# An antibody against the helical face of a DUF960 protein

The surface this antibody covers is mostly helical, bordered by strands and loops, and mixes aromatic side chains with small polar and acidic ones. It belongs to a DUF960 domain-containing protein from Streptococcus.

Target sequence: MAFQNTKGRYASFGVATSISPEIIDSFWRIIDDYLKGVFPLDNVLIFRILKNKENKVSIEYSNRQKSLRIVFDFLFQYDPFLPKTVYILDNKGIETILLSHEIS

Starting antibody Fv: VH: QVQLVQSGAEVKKPGSSVKVSCKASGYDFSNYYMSWVRQAPGQGLEYLGIIFVIIGSTNYNEKFKGRVTITADKSTSTAYMELSSLRSEDTAVYYCARDSYLDYRNSQFGAVWGQGTMVTVSS VL: DVVMTQSPLSLPVTLGQPASISCRSSQSYSDSQAKFFFYWFQQRPGQSPRRLIYKASNLDSGVPDRFSGSGSGTDFTLKISRVEAEDVGVYYCMQILRMSMTFGQGTKLEIK

A model of the two together, with the target as the first chain:
């Protein structure tokens, strides 16, 4: 099961230069507090950054089959320059948050 | 002690290419980004591009996309910047700078700079 | 394209007096996030650039506490509370936006 033996957590250049540290930390908290140990997780997790009704940030997790969709609301101000999609990879405990064009 | 040591000055003709090296020591080269910045004589600083060494991914300033190539050799702890189709306006001092995003809470942009490499483009 | 505008471009200062350099970006993230992408560098004559301030207000290691940074949104300021002879050089602001780094034109600080 992915994300069970965390050895290190990293942000890519695209993520570190487009998303604040506070928002980046929220992805790790979502994984740790709400996803791992609750759902079977693939080694690639897909998240979307959304604008909610109050013009704040929401983060959506969905599984690959698109049978599960969970939205987390935050108080961070939404910024149209934020990336729309974020990926989190677990490679043998090395967990990295990346943008879609950085996954090749 | 963290160090970035660049290759020596170069004189080039228009239309040719230059490849500047930046040898790193005193840290784990693979876990850091390396950016390249230039400064034309009497001018300000201009970003060229960056490489994330561990996976080899790059990002380039659009002004230079198609002419600039940034690479890294993990075995020699050396980054390279190659600029092709040189013009006289490419005359500048070229700097490498170490950046890190492992600790995204503490900014890592431009913490360590190389000594600079003068590239002169003239016929 | 992002344009970074520094003011002033030339700053003659009497030793021991304060100095202030402003930087305005043509584009930025929201006010709450903009500070995380803003930096100040110093370049002494004949030397490579040196980072002074990261993320708008955090002093880099070895930077004297007479330097300070502040700002939000598109407007940022570097202050030197008491200018010393070693502060002579060119100061650059820099912003990262959409994975691109943009420097200001530079402010030349001189002792008059």
């Amino acid at each position: 099961m992915a994300f069970q033996n965390t050895k290190g957590r990293y942000a890519s250049f695209g993520v570190a230069t487009s998303i604040s540290p506070e928002i980046i930390d929220s992805f790790w908290r979502i994984i740790d507090d709400y996803l791992k140990g609750v759902f079977p997780l693939d080694n690639v997790l897909i998240f979307r950054i959304l604008k909610n009704k109050e013009n704040k940030v929401s983060i959506e997790y969905s599984n690959r089959q698109k049978s599960l969709r969970i939205v987390f609301d935050f108080l961070f101000q939404y910024d149209p320059f934020l990336p729309k999609t974020v990926y989190i990879l677990d490679n043998k405990g090395i967990e990295t948050i990346l943008l879609s064009h950085e996954i090749s | 002690q963290v160090q970035l040591v660049q290759s020596g000055a170069e004189v080039k003709k228009p239309g040719s290419s230059v490849k500047v090296s930046c040898k790193a020591s005193g840290y784990d080269f693979s876990n850091y980004y390396m950016s390249w910045v230039r400064q034309a004589p009497g001018q300000g600083l201009e970003y060229l591009g960056i490489i994330f060494v561990i996976i080899g991914s790059t990002n380039y300033n659009e002004k230079f996309k198609g002419r600039v190539t940034i690479t890294a050799d993990k075995s020699t702890s050396t980054a390279y910047m190659e600029l092709s189709s040189l013009r006289s306006e490419d005359t500048a001092v070229y700097y490498c700078a170490r950046d890190s995003y492992l600790d995204y809470r503490n900014s890592q942009f431009g913490a360590v700079w190389g000594q600079g490499t003068m590239v002169t483009v003239s016929s | 394209d992002v344009v970074m505008t520094q003011s002033p471009l030339s700053l003659p200062v009497t030793l021991g007096q304060p100095a202030s350099i402003s930087c305005r970006s043509s584009q930025s993230y929201s006010d709450s996030q903009a500070k995380f992408f803003f930096y100040w560098f110093q370049q002494r004559p004949g030397q490579s650039p040196r980072r002074l301030i990261y993320k708008a207000s955090n002093l880099d290691s070895g930077v004297p506490d007479r330097f300070s940074g502040s700002g939000s949104g598109t407007d940022f300021t570097l202050k030197i509370s008491r200018v010393e002879a070693e502060d002579v050089g060119v100061y650059y602001c820099m912003q990262i936006l959409r994975m691109s780094m943009t420097f200001g034109q530079g402010t030349k600080l001189e002792i008059k």

All structures and binding effects described here come from computation, not measurement. Binder residues are marked HC (heavy chain) or LC (light chain) and numbered sequentially along each chain; unmarked residues belong to the target. Each mutant is made from, and compared with, the incumbent, the best design so far.

## CDR-H3 and its partner loops

How would you characterise the impact of HC R105->Y / LC Q33->N on the bound state?

Result: The bound state is predicted to be destabilised. CDR-H3 trades a positive charge for an aromatic ring, and an amide in CDR-L1 shortens. Neither this mutant nor the start docks reliably, so contacts cannot explain the decline.

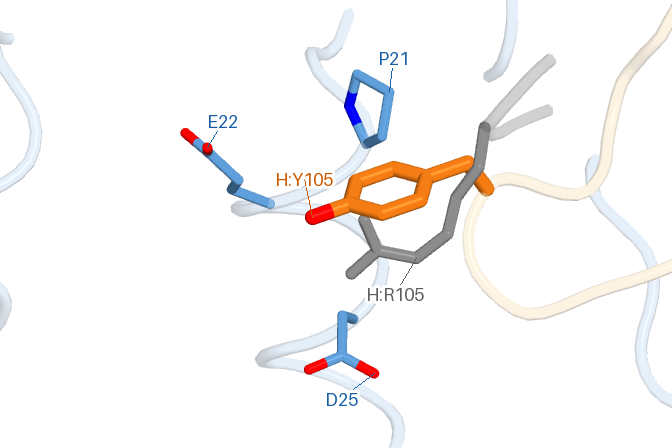
HC R105->Y near target P21, E22 and D25, with the old side chain gray, the new one orange and target residues blue. Dashes in these pictures mark polar contacts in a single prediction; the text goes by what most predictions agree on, which may be fewer bonds.

Does HC N59->R / HC R105->A make the antibody bind better?

Result: No, it is predicted to bind worse. The pair adds an arginine to CDR-H2 and removes one from CDR-H3, but the binding geometry stays too uncertain to interpret. The start remains the incumbent.

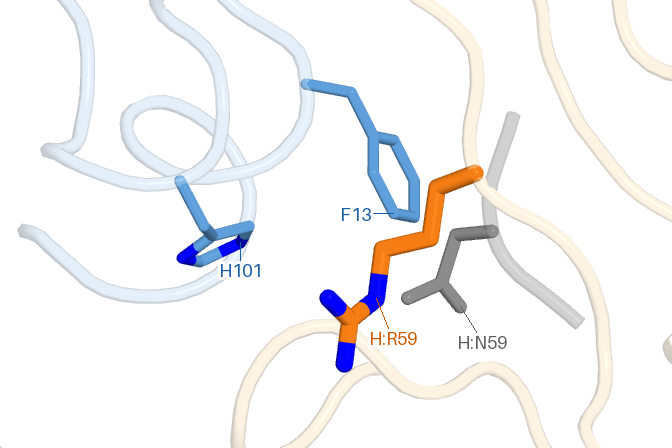
HC N59->R beside target F13 and H101.

Would HC S107->L be considered an affinity-maturing change?

Result: Yes, predicted affinity rises greatly, and the change is carried forward. The antibody now takes a well-defined position, with HC L107 of CDR-H3 resting against A16. Leucine probably covers this small nonpolar spot on the helix better than a short, polar serine can.

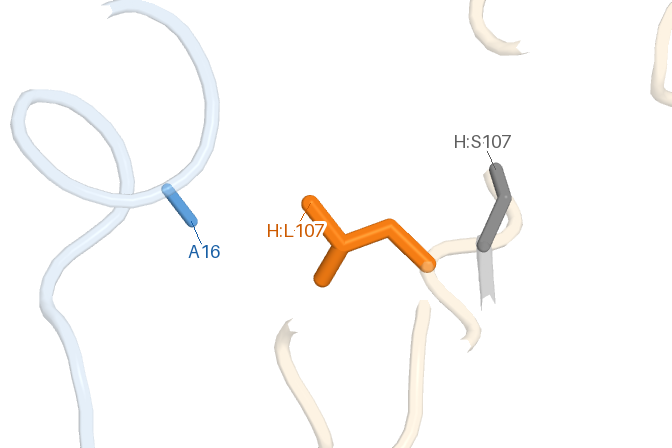
HC S107->L beside target A16.

## CDR-H1, CDR-H2 and the patch around target F13

Could HC Y33->I give the binder a tighter hold?

Result: No, the modelled hold is looser. The CDR-H1 tyrosine lies against S12 and F13 and hydrogen-bonds to the backbone from A11 to F13, whereas isoleucine makes no lasting contact. Nearby, CDR-H2 picks up S12 but loses contacts with L98, H101 and E102. Hydrophobicity alone seems a poor substitute for the ring's reach and hydroxyl.

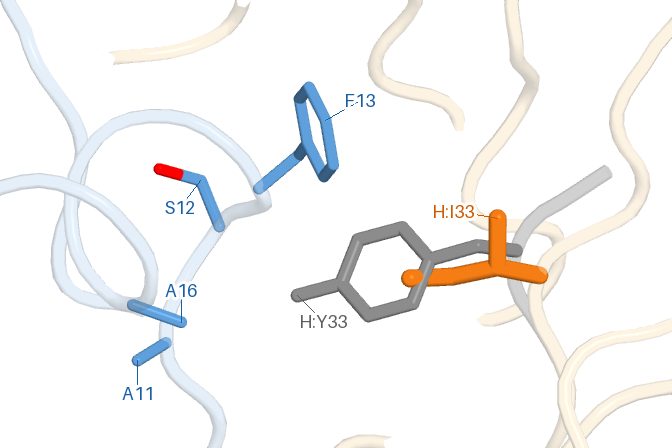
HC Y33->I with target A11, S12, F13 and A16.

What does HC Y33->N / LC I96->F do to the bound state?

Result: It is strongly destabilised in the prediction. Asparagine is polar but likewise loses the tyrosine's contacts, and the bond from HC N59 to H101 goes. In CDR-L3, LC F96 touches F13 and T17 as isoleucine does, while LC M101 gains contact with F13. The missing tyrosine is a likely contributor, though the bulkier LC residue may also cost something.

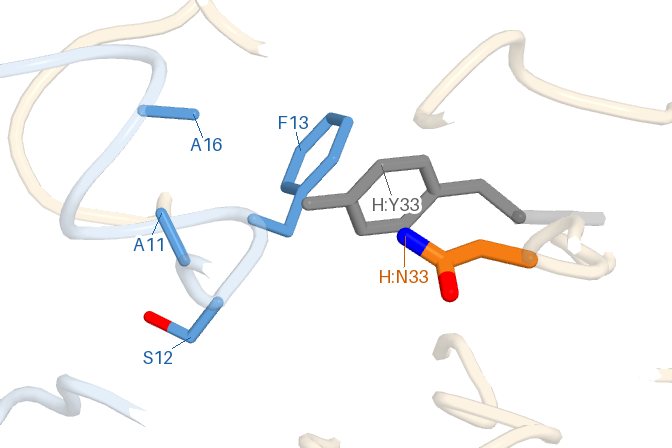
HC Y33->N with target A11, S12, F13 and A16.

Does HC S57->L / HC F109->R improve binding?

Result: No, computed binding is far worse. In the incumbent, HC S57 of CDR-H2 meets E102 and HC F109 of CDR-H3 meets F13; the mutant cannot be placed with confidence. A charge beside F13 or a greasy group beside acidic E102 could each be unfavorable, and their effects are not separated.

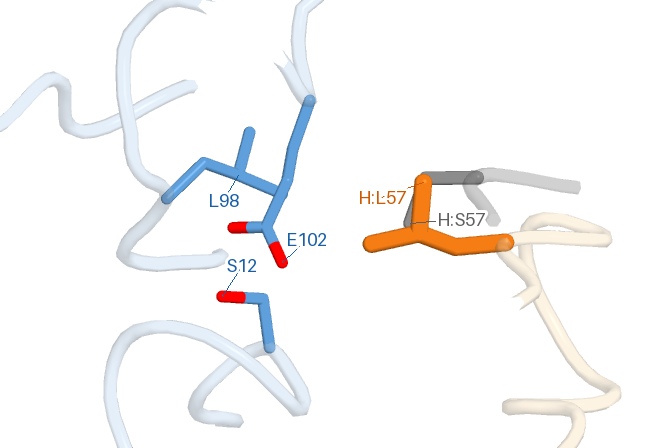
HC S57->L near target S12, L98 and E102.

Would HC I55->S / LC M99->G mature affinity?

Result: Yes, predicted affinity improves, and this mutant becomes the incumbent. HC S55 in CDR-H2 keeps T96 but releases L98. LC G99 in CDR-L3 gives up methionine's packing with F13, G14, L99 and H101 while retaining the backbone hydrogen bond to T17. Also lost are the bonds from HC Y33 to the F13 backbone and HC N59 to H101, and the contact of HC S57 with E102. These losses do not explain the gain, although smaller side chains might relieve crowding.

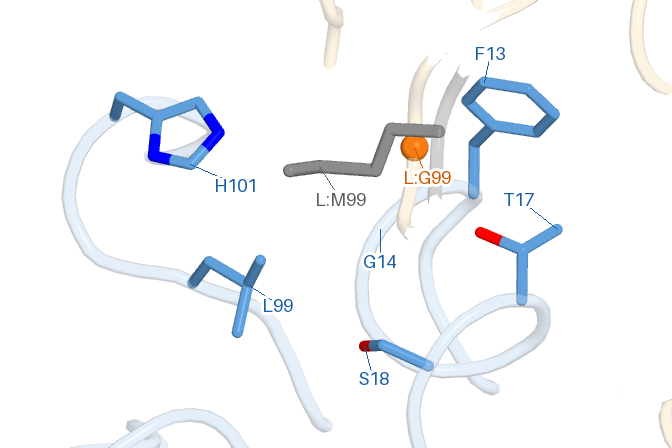
LC M99->G among target F13, G14, T17, L99 and H101.

## The heavy chain over target Y10

Could HC L102->P / LC Q33->N tighten the hold?

Result: No, the expected hold stays similar, and neither change is kept. Proline in CDR-H3 sits against Y10 as leucine does. The shorter LC amide loses I23 and one hydrogen bond to S20, but keeps its backbone pairing with S20 and contacts with Q77, D79 and L82, which may suffice.

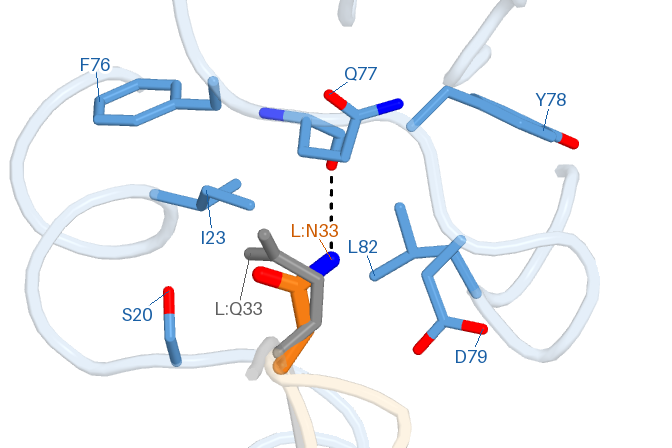
LC Q33->N among target S20, I23, Q77, D79 and L82.

How does HC F52->L / HC L102->V affect the bound state?

Result: The modelled bound state is stabilised, and both changes enter the incumbent. HC F52 in CDR-H2 presses on Y10 and A11, whereas leucine only grazes that area. HC V102 maintains contact with Y10. Less bulk may let the loops settle more comfortably over this strand, but no new packing accounts for the gain, and neither change can be credited alone.

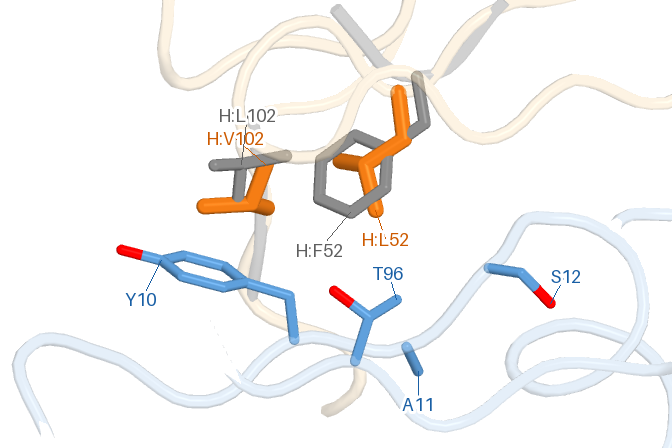
HC F52->L / HC L102->V with target Y10, A11, S12 and T96.

Does HC V102->I / HC Q108->I make a better binder?

Result: No, predicted binding stays about the same. HC I102 still meets Y10, and HC position 108 has no persistent partner as either residue, so the added hydrophobic surface apparently finds little to cover. LC K35 loses contact with P21.

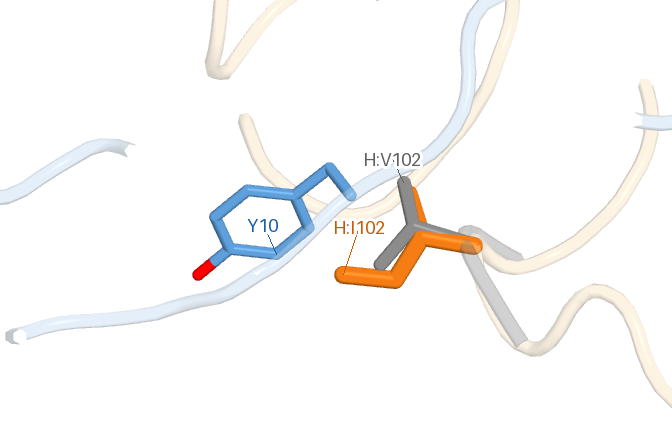
HC V102->I beside target Y10.

## CDR-L1 near target T17 and F81

Would LC F37->V count as affinity-maturing?

Result: No, computed affinity stays flat. The ring reaches T17, while the shorter valine has no stable contact, and LC K35 again leaves P21. Both interactions appear dispensable.

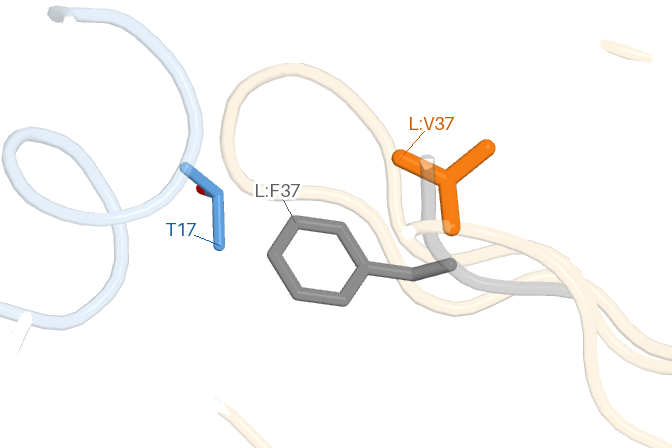
LC F37->V beside target T17.

Could LC Y29->F give a firmer grip?

Result: No, the predicted grip is similar. Without its hydroxyl, the residue no longer rests on F81, and LC K35 parts from P21. New packing of HC F109 with T17 and LC M101 with F13 may compensate.

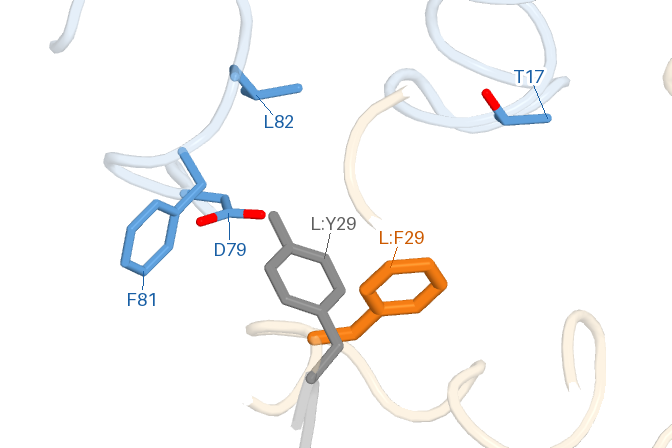
LC Y29->F with target T17, D79, F81 and L82.

## From the rim back to CDR-H3

What is the impact of HC S57->Y on the bound state?

Result: It is essentially unaltered in the model. Serine only brushes S12, T96 and E102, while tyrosine lies against L89, T96 and L98, and HC S55 gains a hydrogen bond to T96. The contacts do not show why this added coverage brings no advantage.

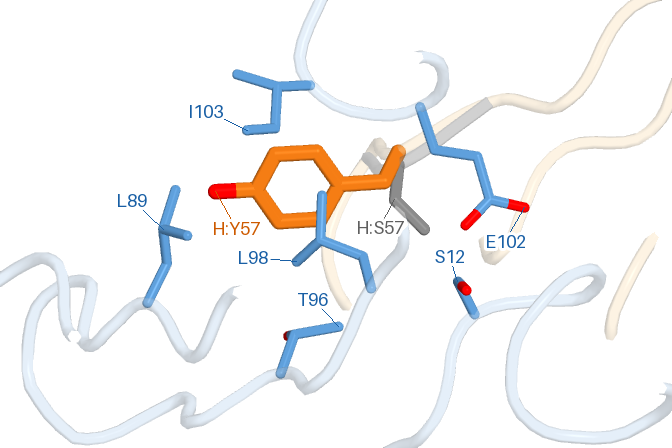
HC S57->Y among target S12, L89, T96, L98 and E102.

Does LC Y29->R strengthen binding?

Result: No, binding is expected to stay level. Packing against F81 gives way to a hydrogen bond with the T17 backbone, and LC K35 loses P21. Together with the phenylalanine mutant, this suggests that the position does not depend on tyrosine.

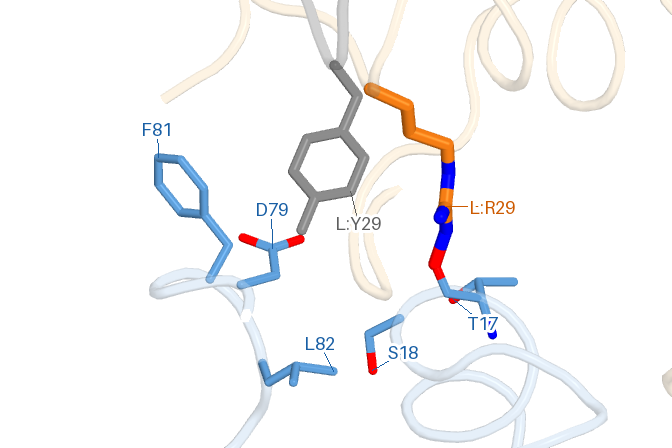
LC Y29->R with target T17, S18, D79, F81 and L82.

Is HC V102->A an affinity-maturing change?

Result: No, predicted affinity hardly moves. Even alanine reaches Y10, although LC K35 slips off P21. Every residue tried here keeps the Y10 contact, which suggests a loose requirement for size.

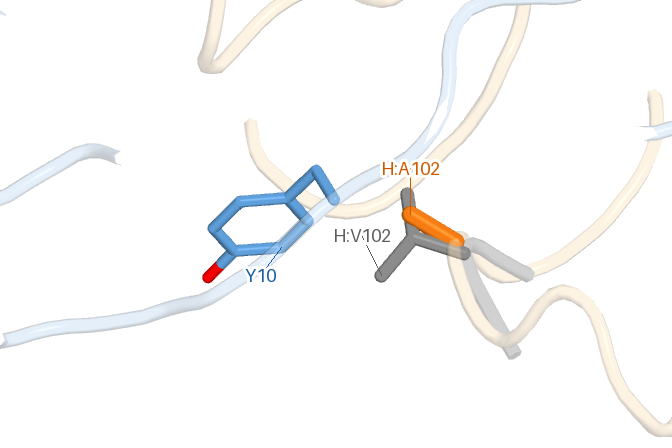
HC V102->A beside target Y10.

Could HC T58->P / LC F37->L hold the target more tightly?

Result: No, the computed hold is much the same. In CDR-H2, proline exchanges threonine's glancing contacts with H101 and E102 for packing against S104. LC L37 only skims T17, and LC K35 loses P21. These shifts may be minor or may offset each other.

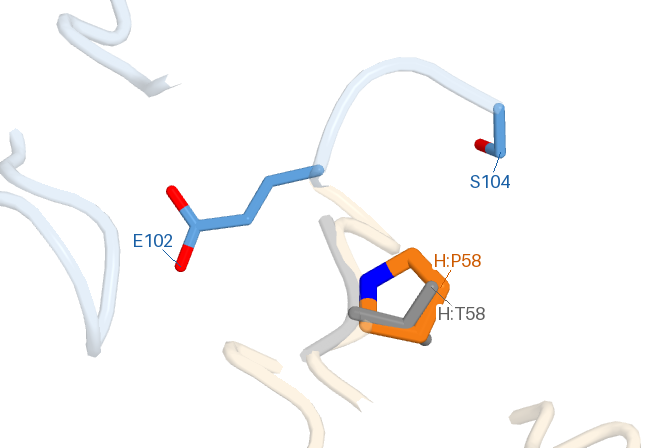
HC T58->P near target E102 and S104.

How would you characterise the effect of HC N59->D / HC Y104->G on the bound state?

Result: It is predicted to be severely destabilised, and the incumbent stands. HC D59 keeps F13 but loses the hydrogen bond to E102, plausibly through repulsion between acids. HC Y104 packs with A11, P21 and I24 and hydrogen-bonds to D25 and W28; glycine offers only backbone bonds to R9 and W28. The antibody shifts, bringing LC Y29 to the T17 backbone and LC M101 to F13, and taking LC K35 off P21. Either change, or both, could be responsible.

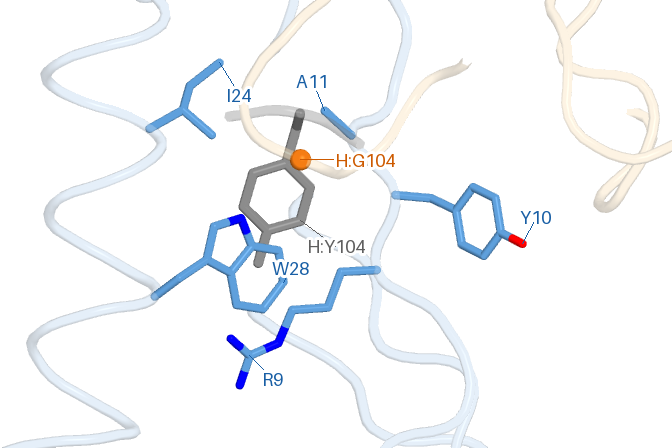
HC Y104->G with target R9, Y10, A11, I24 and W28, the old binder laid onto the new pose.

## The interface as a whole

The best design overall carries HC F52->L / HC I55->S / HC L102->V / HC S107->L / LC M99->G. It has a confidently modelled interface and is predicted to bind far better than the start.

Final sequence: VH: QVQLVQSGAEVKKPGSSVKVSCKASGYDFSNYYMSWVRQAPGQGLEYLGIILVISGSTNYNEKFKGRVTITADKSTSTAYMELSSLRSEDTAVYYCARDSYVDYRNLQFGAVWGQGTMVTVSS VL: DVVMTQSPLSLPVTLGQPASISCRSSQSYSDSQAKFFFYWFQQRPGQSPRRLIYKASNLDSGVPDRFSGSGSGTDFTLKISRVEAEDVGVYYCMQILRGSMTFGQGTKLEIK

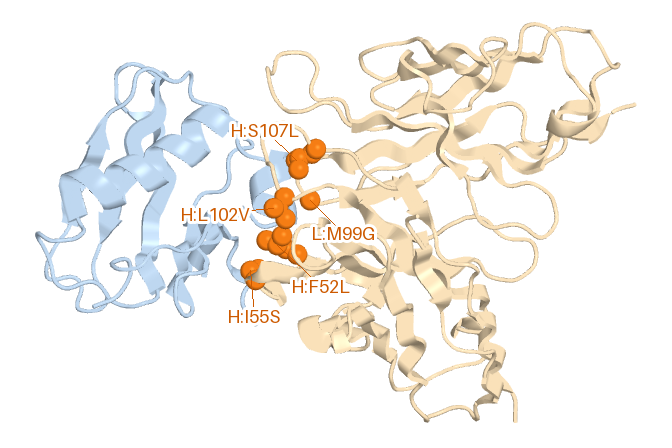
The final complex, with the target pale blue, the binder pale orange and side chains that differ from the start as orange spheres.

The predictions most clearly favor leucine at HC 107 against A16, and tyrosine at HC 33 to cover F13 and bond to the A11 backbone. Single changes support both. Nonpolar HC I50, HC F109 and LC I96 complete the cluster around F13, HC I54 spans Y10 and I94, and the backbones of LC R98 and LC G99 engage T17. The model also places HC R105 in a salt bridge with D25.

Paired changes argue, less directly, for keeping HC Y104 bonded to D25 and W28 and a neutral amide at HC 59 facing E102, and for modest bulk at HC 52, HC 55 and LC 99. HC 102 accepts several nonpolar side chains, and LC 29 and LC 37 tolerate the replacements tried.

The predictions disfavor stripping the aromatic rings from HC 33, 104 and 109, or placing a charge against F13 or an acid opposite E102. They give no reason to add bulk simply to touch more of the target.